# Shaping a minibinder for a bacterial Fe-S oxidoreductase

The site on this bacterial Fe-S oxidoreductase posed a problem of mixed chemistry. Arginines and lysines shared the surface with acidic groups and scattered hydrophobic side chains, many of them on loops. Because water solvates charged groups well, a binder covering such a surface must compensate for the water it displaces.

Target sequence: MGDDLWYKDGLRFMCLQCGGCCSGFSGTVLVSAAEITVLAQRLGIPETDFQKRYTRAVGKGNISLIEKKNKDCIFFDKEVGCTVYSDRPRQCRSWPFWRSNVYSPERWKRGAARCPGMDQGESHDSEYIKQVSDDDGSSGVVS

Starting minibinder, 76 residues: SEIDKAVEVIESAQDQGAGPYNNLDLTLYAVDRYPEELKLNKKLKKIIKKIIKEDFKKDVFPSSKEIKDKIKKELQ

Computed backbone of the complex, before any changes:
């Protein structure tokens, strides 16, 4: 079943809350309408205020969280890590097991260059990795 | 080279895995801006978009060498 996958023996990961995955290549962290609702509730503010203060349009109806001037995610704190960690968007929740990262050993190595938690900590089995990568938020911004 | 820049555009699209790359419309929108910033010619821009569309349909992430070879073949 999972024996044909290059990661059949599992992959190690532990989140060190370094913020590497929070910056993205373009600084884009896509959020769905449902995720905006959850984050606004967490901050105790109306959704309209959340959208004005913490999001930006990125074309084709897609919405991203904004960044600080240093390109860190607006919710990343150097000492604490992600300040909304338990409510982080699916894009952040599925890292590092994005389809693009687990596609091949070479893709995994490329992702690990920006995430010190990859190849650290507990091993995650191939069934779990496949399940996460099949629904990593790649079906669109709804996730 | 211009070919190497085109490879970089496609690789950057791959790196956006769970986000823009898996949303073909957003990825193609970004490509219109990337080649302009890198001053890539119109022919290479079309080739980049063609390769991205094909890779998206096949659900693959080719290596840098495979991408470069695809671009060279399209330039013939």
């Amino acid at each position: 079943m999972g024996d044909d996958l290059w990661y059949k023996d599992g992959l190690r990961f532990m989140c060190l809350q370094c913020g590497g995955c929070c910056s993205g290549f373009s600084g884009t962290v896509l959020v769905s309408a449902a995720e905006i609702t959850v984050l606004a509730q967490r901050l105790g503010i109306p959704e309209t205020d959340f959208q004005k203060r913490y999001t930006r349009a990125v074309g084709k109806g897609n919405i991203s969280l904004i960044e600080k001037k240093n390109k860190d995610c607006i919710f990343f704190d150097k000492e604490v890590g992600c300040t909304v960690y338990s409510d982080r968007p699916r894009q952040c929740r599925s890292w590092p097991f994005w389809r693009s990262n687990v596609y091949s050993p070479e893709r995994w190595k490329r992702g690990a260059a920006r995430c010190p938690g990859m190849d650290q900590g507990e091993s995650h089995d191939s069934e779990y990795i496949k399940q996460v990568s099949d629904d990593d938020g790649s079906s669109g911004v709804v996730s | 080279s211009e070919i190497d820049k085109a490879v970089e555009v496609i690789e950057s699209a791959q790196d956006q895995g769970a986000g823009p790359y898996n949303n073909l419309d957003l990825t193609l929108y970004a490509v219109d801006r990337y080649p302009e910033e890198l001053k890539l010619n119109k022919k290479l821009k079309k080739i980049i978009k063609k390769i991205i569309k094909e890779d998206f349909k096949k659900d693959v992430f080719p290596s840098s060498k495979e991408i470069k070879d695809k671009i060279k073949k399209e330039l013939q």

All structures and binding outcomes here were computed, not measured. Each round applied one or two changes to the incumbent, the best design up to that point, and compared the variant with it.

## Round 1: E11L

E11L was a predicted gain for binding. In the binder's first helix, E11 had only grazed target R110, whereas leucine packed against it. Arginine has a hydrocarbon stem beneath its charged tip, which may explain why a nonpolar neighbor suited it. Binder E8 also gained a salt bridge to target R110 and binder Q14 a hydrogen bond to target R107, while binder Q16 lost its bond to target S26. The variant became the incumbent.

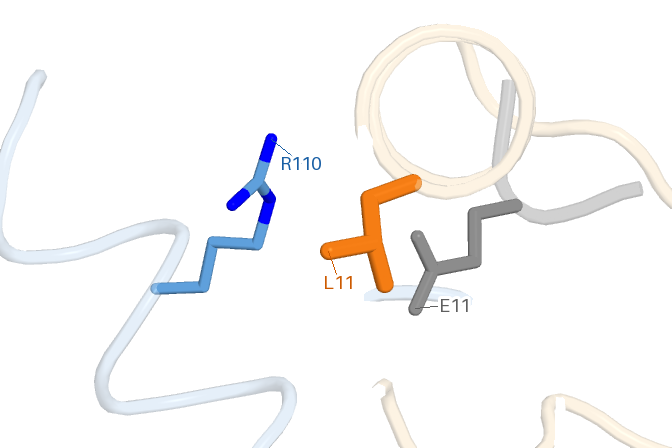
E11L beside target R110, with the old side chain in gray, the new one in orange and the target in blue. In every panel, a dashed line is a polar contact in that particular model; the text goes by what most predictions agree on, which may be fewer bonds.

## Round 2: Q14I

The computed outcome of Q14I was a loss of target engagement. Binder Q14, in the first helix, had hydrogen-bonded to target R107 through its side chain and made backbone hydrogen bonds with target S100 and R107. Isoleucine retained only the packing against that arginine, suggesting that the polar bonds mattered. The incumbent stayed.

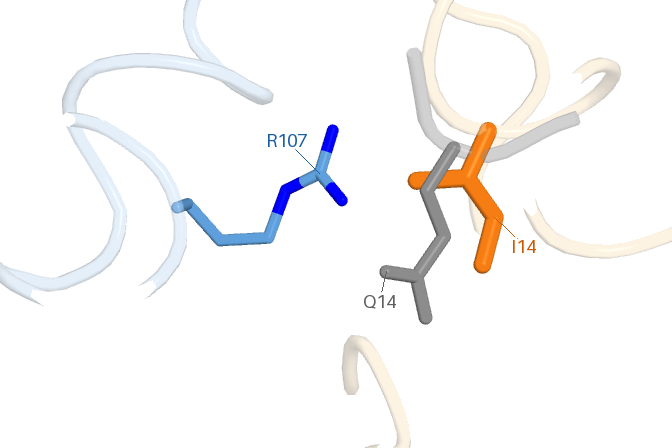
Q14I beside target R107.

## Round 3: L26S and V60M

Together, L26S and V60M amounted to a downgrade in modelled binding. Binder L26, in the second helix, had rested against target L30, V58 and N62, and binder loop residue V60 against target Y103. The variant could not be placed reliably on the target, so its contacts were unknown. Lost hydrophobic bulk at position 26 was a plausible cause, but neither change was isolated. Both were dropped.

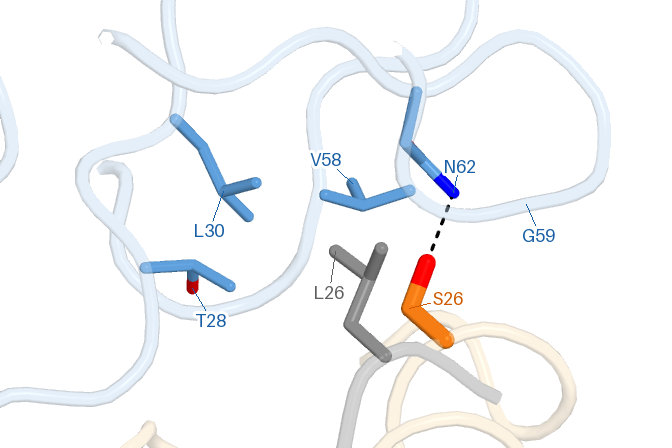
L26S with target T28, L30, V58, G59 and N62.

## Round 4: L11D and D25Q

The binder with L11D and D25Q was predicted to underperform the incumbent. The pair removed the leucine that lay against target R110 and the second-helix charge that formed a salt bridge with target K60. Either loss could have contributed, and no dependable model of the complex emerged to distinguish them. Neither change was kept.

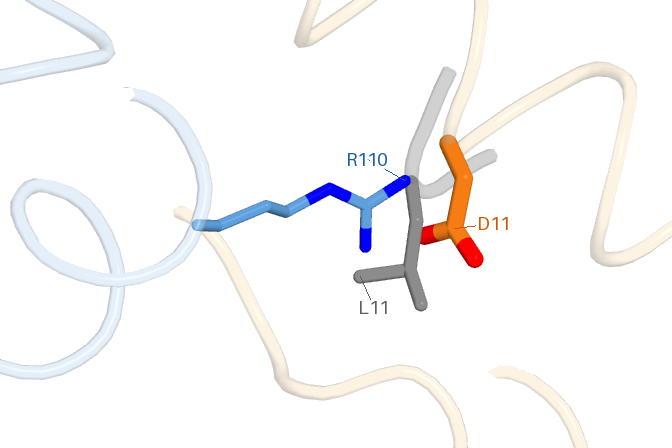
L11D beside target R110.

## Round 5: L11V

L11V was roughly neutral for predicted binding. Valine packed against target R110 as leucine had, so a smaller aliphatic side chain appeared sufficient at this first-helix position. The incumbent kept its leucine.

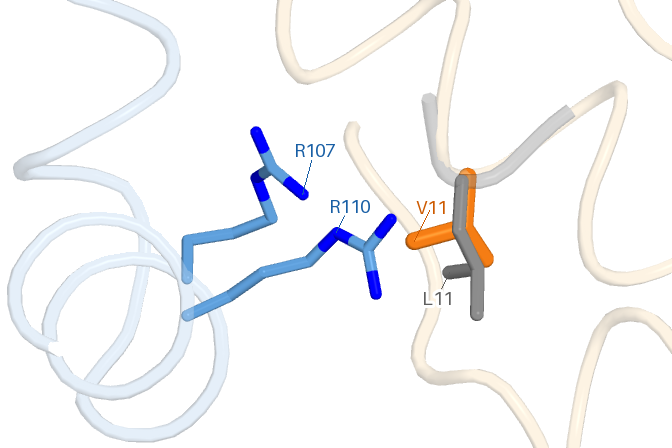
L11V with target R107 and R110.

## Round 6: Q14L and F61I

The modelled result of Q14L with F61I was a large loss of engagement. Leucine lacked the amide through which binder Q14 had bonded to target R107. In the binder's later loop, isoleucine replaced a ring that had lain against target S100, Y103 and R107. The variant's placement was uncertain, but disturbing both partners of the same arginine may have compounded the cost. The incumbent stood.

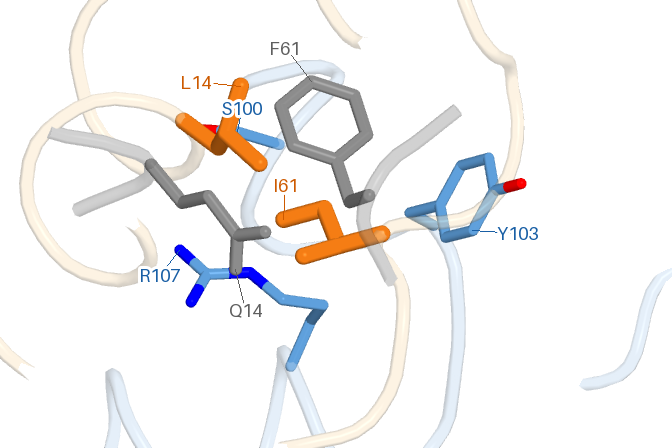
F61I and Q14L near target S100, Y103 and R107, with the variant laid onto the earlier design's pose.

## Round 7: Y21N

Y21N represented a large upgrade to predicted binding. In the loop after the binder's first helix, tyrosine had scarcely reached target K60. Asparagine instead settled against target D136, and the binder shifted on the target.

Binder L11 now reached target R107, while binder D15 and Y29 gained hydrogen bonds to target S100 and R56, respectively. Binder Q14 gave up its backbone bond to target R107, and binder D15 its packing against target R110. The smaller polar residue probably allowed a better overall seating. Y21N joined E11L in the incumbent.

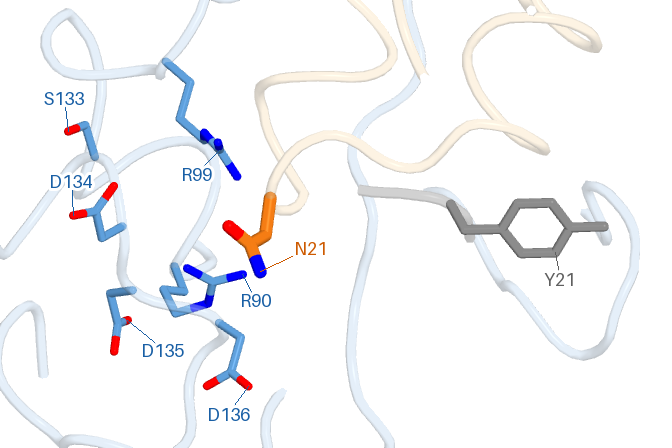
Y21N with target R90, R99 and S133 through D136, with the old binder laid onto the new pose.

## Round 8: D25E

The binder with D25E about matched the incumbent in computed binding. Glutamate in the second helix still lay against target K60, but lacked aspartate's salt bridge to it. That bridge may have been worth little, as is common for ion pairs exposed to water. Binder D25 was retained.

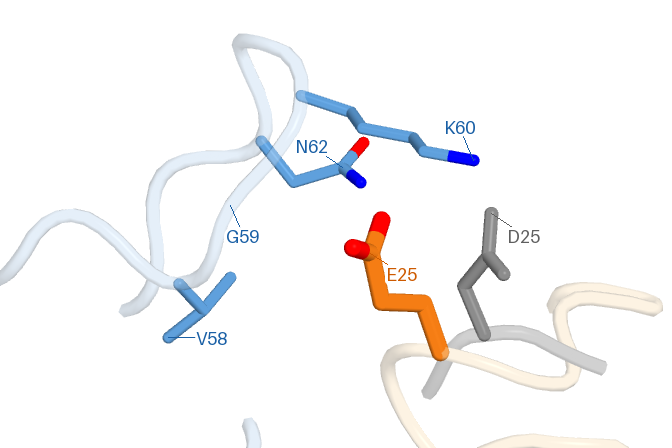
D25E with target V58, G59, K60 and N62.

## Round 9: P20Y

P20Y was essentially binding-neutral in the prediction. The binder's loop proline had touched target L30. Tyrosine instead packed against target R90, Q91 and W98, hydrogen-bonding to the arginine and to the glutamine's backbone. Binder L11 and G19 gained backbone bonds with target R107 and R99, respectively, while binder P35 left target F25. The richer contacts brought no clear advantage, perhaps because burying polar groups offset them, and the change was not kept.

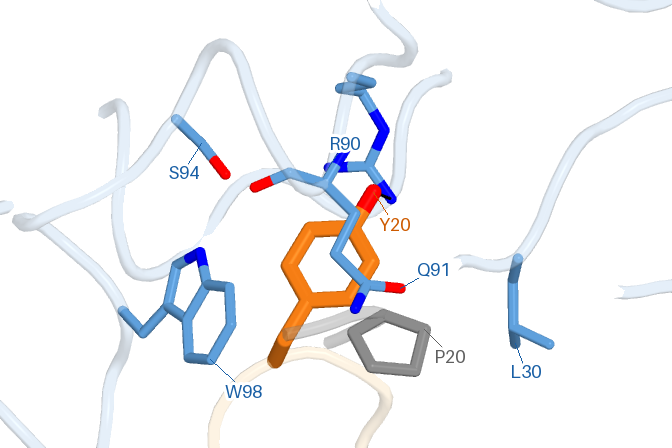
P20Y with target L30, R90, Q91, S94 and W98.

## Round 10: E8I

For predicted engagement, the outcome of E8I was a large loss. Binder E8, in the first helix, had formed a salt bridge with target R110, whereas isoleucine contacted target F25. New contacts from binder D15 to target W98 and S138, and from binder Q16 to target Q91, did not compensate. Charge pairing seemed important here, and the glutamate stayed.

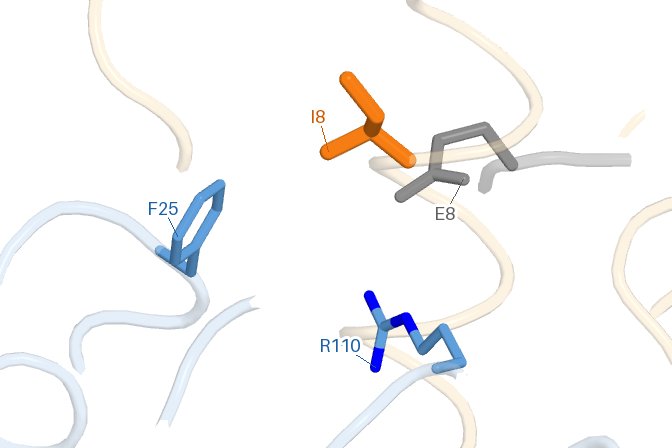
E8I with target F25 and R110.

## Round 11: G19Y

G19Y counted as a downgrade to expected binding. At the end of the binder's first helix, glycine had only brushed target R90, Q91, S94 and W98. Tyrosine packed against target L30, R90 and Q91 and bonded to that glutamine's backbone. Binder S64 gained hydrogen bonds to target E106, but binder L11 parted from target R107 and binder L26 from target N62. The ring may have filled local space at the expense of the wider fit. It was not carried forward.

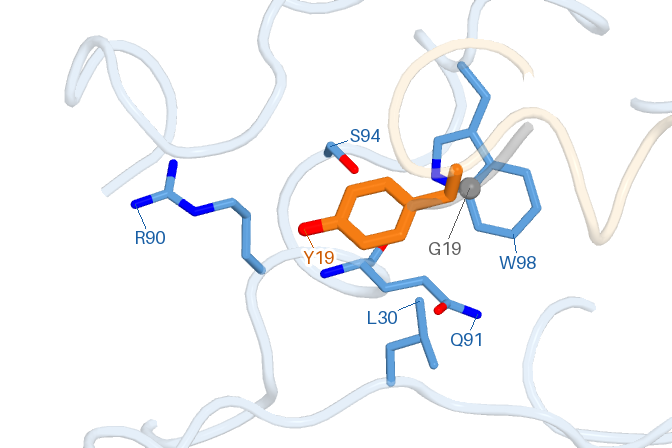
G19Y with target L30, R90, Q91, S94 and W98.

## Round 12: A18S and R33W

The binder with A18S and R33W fell short of the incumbent in modelled binding. First-helix position 18 touched target S100 with either side chain. In the second helix, binder R33 had formed a salt bridge with target E67 while sitting near the like charges of target R56 and K71. Tryptophan removed both attraction and repulsion, packing against target R56 and E67. Binder Q16 and Y29 gained contacts with target T28, and binder P35 lost target F25. The cost could not be assigned to either change, and both were dropped.

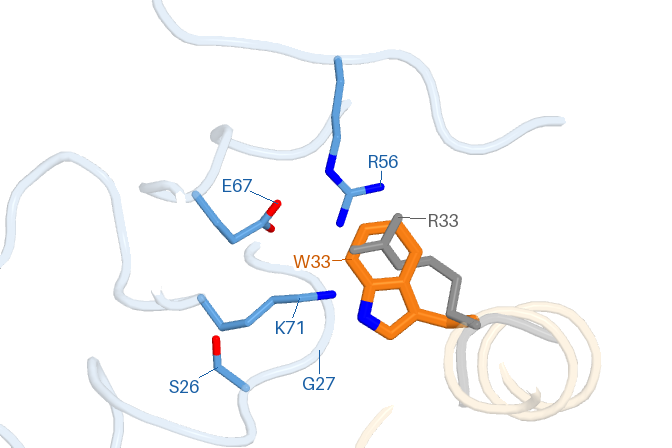
R33W with target S26, G27, R56, E67 and K71.

## Round 13: L11Y

L11Y was a large predicted loss for binding. Tyrosine preserved leucine's packing against target R107 and R110 and added a hydrogen bond to target E106, while binder D15 and Q16 also gained contacts. However, binder L26, V60 and P62 lost contacts with target N62, Y103 and R107, respectively. Since valine had been tolerated, the likely inference was that the larger ring disturbed the binder's seating. Leucine remained.

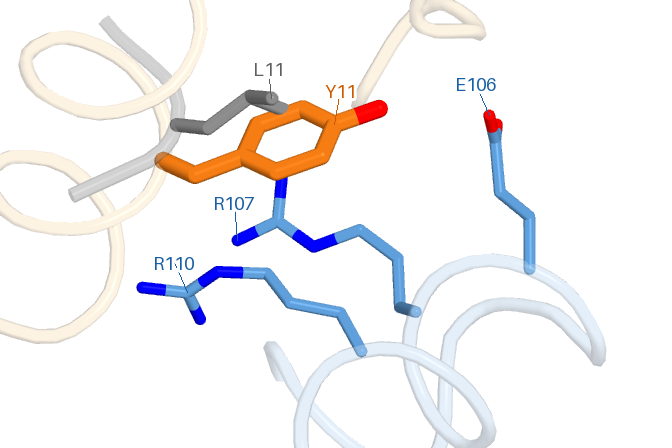
L11Y with target E106, R107 and R110.

## Round 14: E37D

The computed effect of E37D on engagement was a loss. Neither acid made a lasting target contact from this second-helix position. Elsewhere, binder D15, P20 and N23 picked up contacts with target W98, D134 and S139, respectively, and binder L26 lost target N62. The contacts did not clearly explain the result. The incumbent was unchanged.

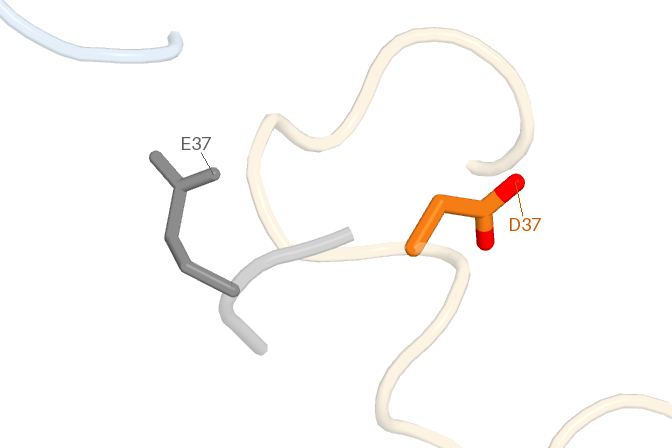
E37D, with the old binder laid onto the new pose and no target residue close enough to draw.

## Round 15: P20A and P35V

P20A with P35V made for an upgrade to predicted binding. Alanine in the binder's loop kept proline's contact with target L30, while valine in the second helix gave up proline's contact with target F25. Binder N22 gained a hydrogen bond to the backbone of target S133. Proline restricts the backbone and lacks an amide hydrogen, so its removal may have relaxed the loop or steadied the helix. Neither change could be credited alone, and both entered the incumbent.

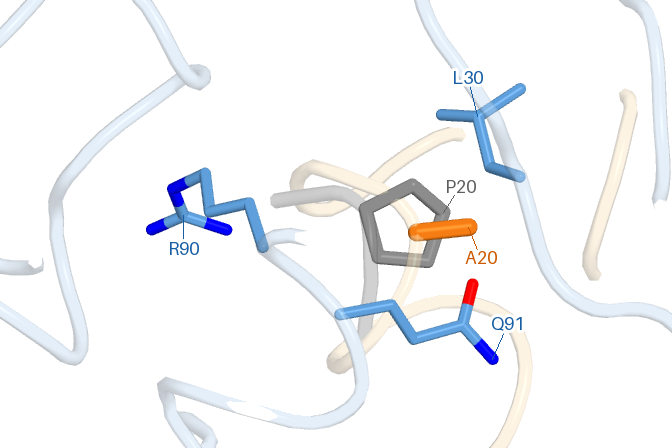
P20A with target L30, R90 and Q91.

## Round 16: N23Q and L26S

The binder with N23Q and L26S was predicted to trail the incumbent by a wide margin. Binder loop position 23 went from a glancing contact with target N62 to a hydrogen bond, but serine at position 26 lost leucine's packing against target L30 and N62. Binder A20, N21 and N22 also lost packing, although binder S64 gained a backbone bond to target E106. As in round 3, the result suggested a need for leucine's bulk without isolating it. Neither change was kept.

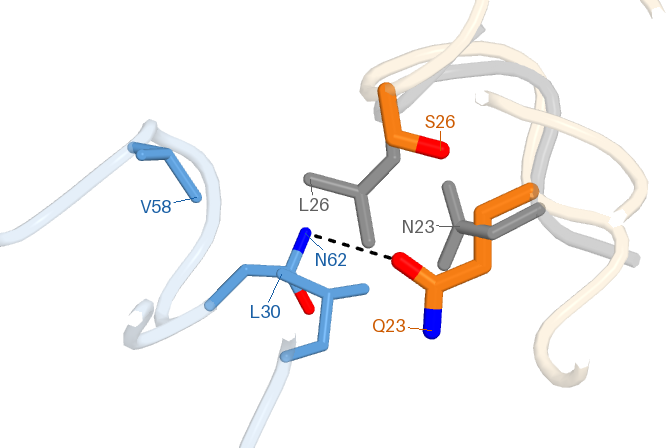
L26S and N23Q with target L30, V58 and N62.

## Round 17: Q16R and Y29L

Q16R with Y29L was a large loss for modelled binding. Binder Q16, in the first helix, had rested on target G27 and bonded to the backbone of target T28. Arginine instead reached target W98 and the backbone of target C21. In the second helix, binder Y29 had hydrogen-bonded to target R56 and packed against target V58, whereas leucine merely skimmed the valine. Binder L11, A20 and N21 lost contacts too. Either change could have been responsible, and the incumbent stood.

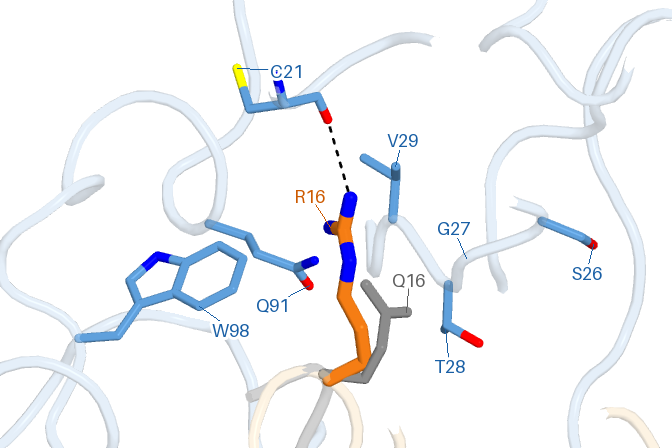
Q16R with target C21, S26 through V29, Q91 and W98.

## Round 18: F61L

The predicted outcome of F61L was weaker engagement. In the binder's loop, leucine retained packing against target R99, S100 and Y103 and added a backbone hydrogen bond with the tyrosine, but no longer reached target R107. Binder D15 lost its salt bridge to that arginine, and binder N21 its bond to target R90. Binder A20 traded target L30 for target D134 and D135, and binder A18 gained a backbone bond to target R99. The broader ring apparently spanned this patch better, and phenylalanine stayed.

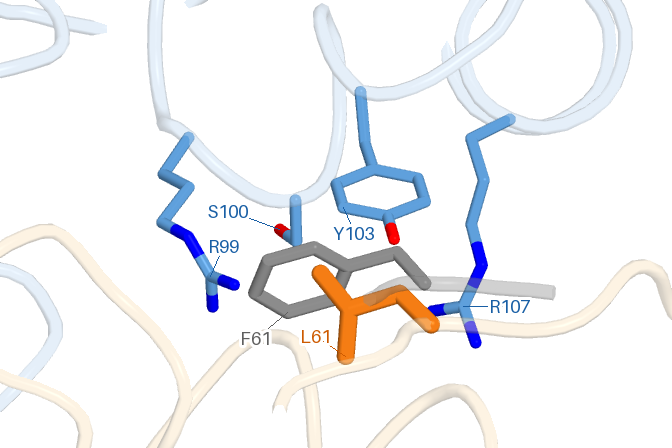
F61L with target R99, S100, Y103 and R107.

## The resulting design

The best design was the incumbent from round 15, carrying E11L, P20A, Y21N and P35V. Its predicted binding ranked far above that of the start, and its interface was modelled with confidence.

Final sequence: SEIDKAVEVILSAQDQGAGANNNLDLTLYAVDRYVEELKLNKKLKKIIKKIIKEDFKKDVFPSSKEIKDKIKKELQ

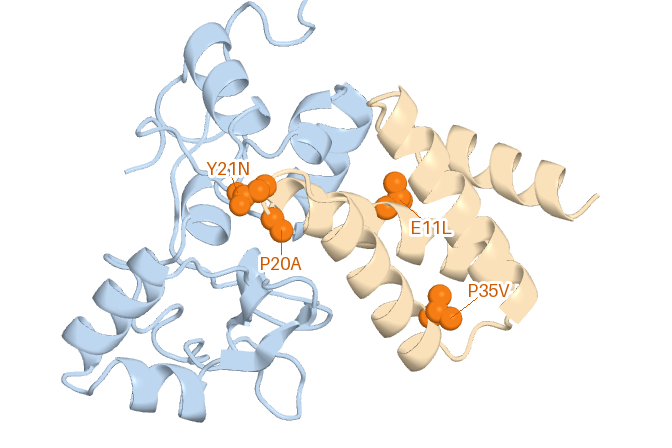
The whole final complex, with the target in pale blue, the binder in pale orange and the side chains that differ from the start as orange spheres.

## What this target wants from a binder

The predictions favored surrounding target R107 and R110 with complementary chemistry: acids at binder positions 8 and 15, a hydrogen-bonding glutamine at 14, and a modest aliphatic residue, leucine or valine, at 11. Phenylalanine at binder position 61 linked this patch to target R99, S100 and Y103.

In the loop after the first helix, they favored asparagine at binder position 21, which in the final model bonded to target R90 and the backbone of target D136. Along the second helix, binder L26 supplied hydrophobic packing against target L30, and binder Y29 engaged target R56 and V58, although both were changed only in pairs. Replacing the binder's prolines at 20 and 35 was favored jointly, and either acid served at 25.

The predictions disfavored tyrosine at binder positions 11 and 19, isoleucine at 8 and 14, leucine at 61 and, for unclear reasons, aspartate at 37. Extra local contacts were a poor guide on their own, and the variants with the best predicted binding kept the arginine patch, the loops and the second helix engaged together.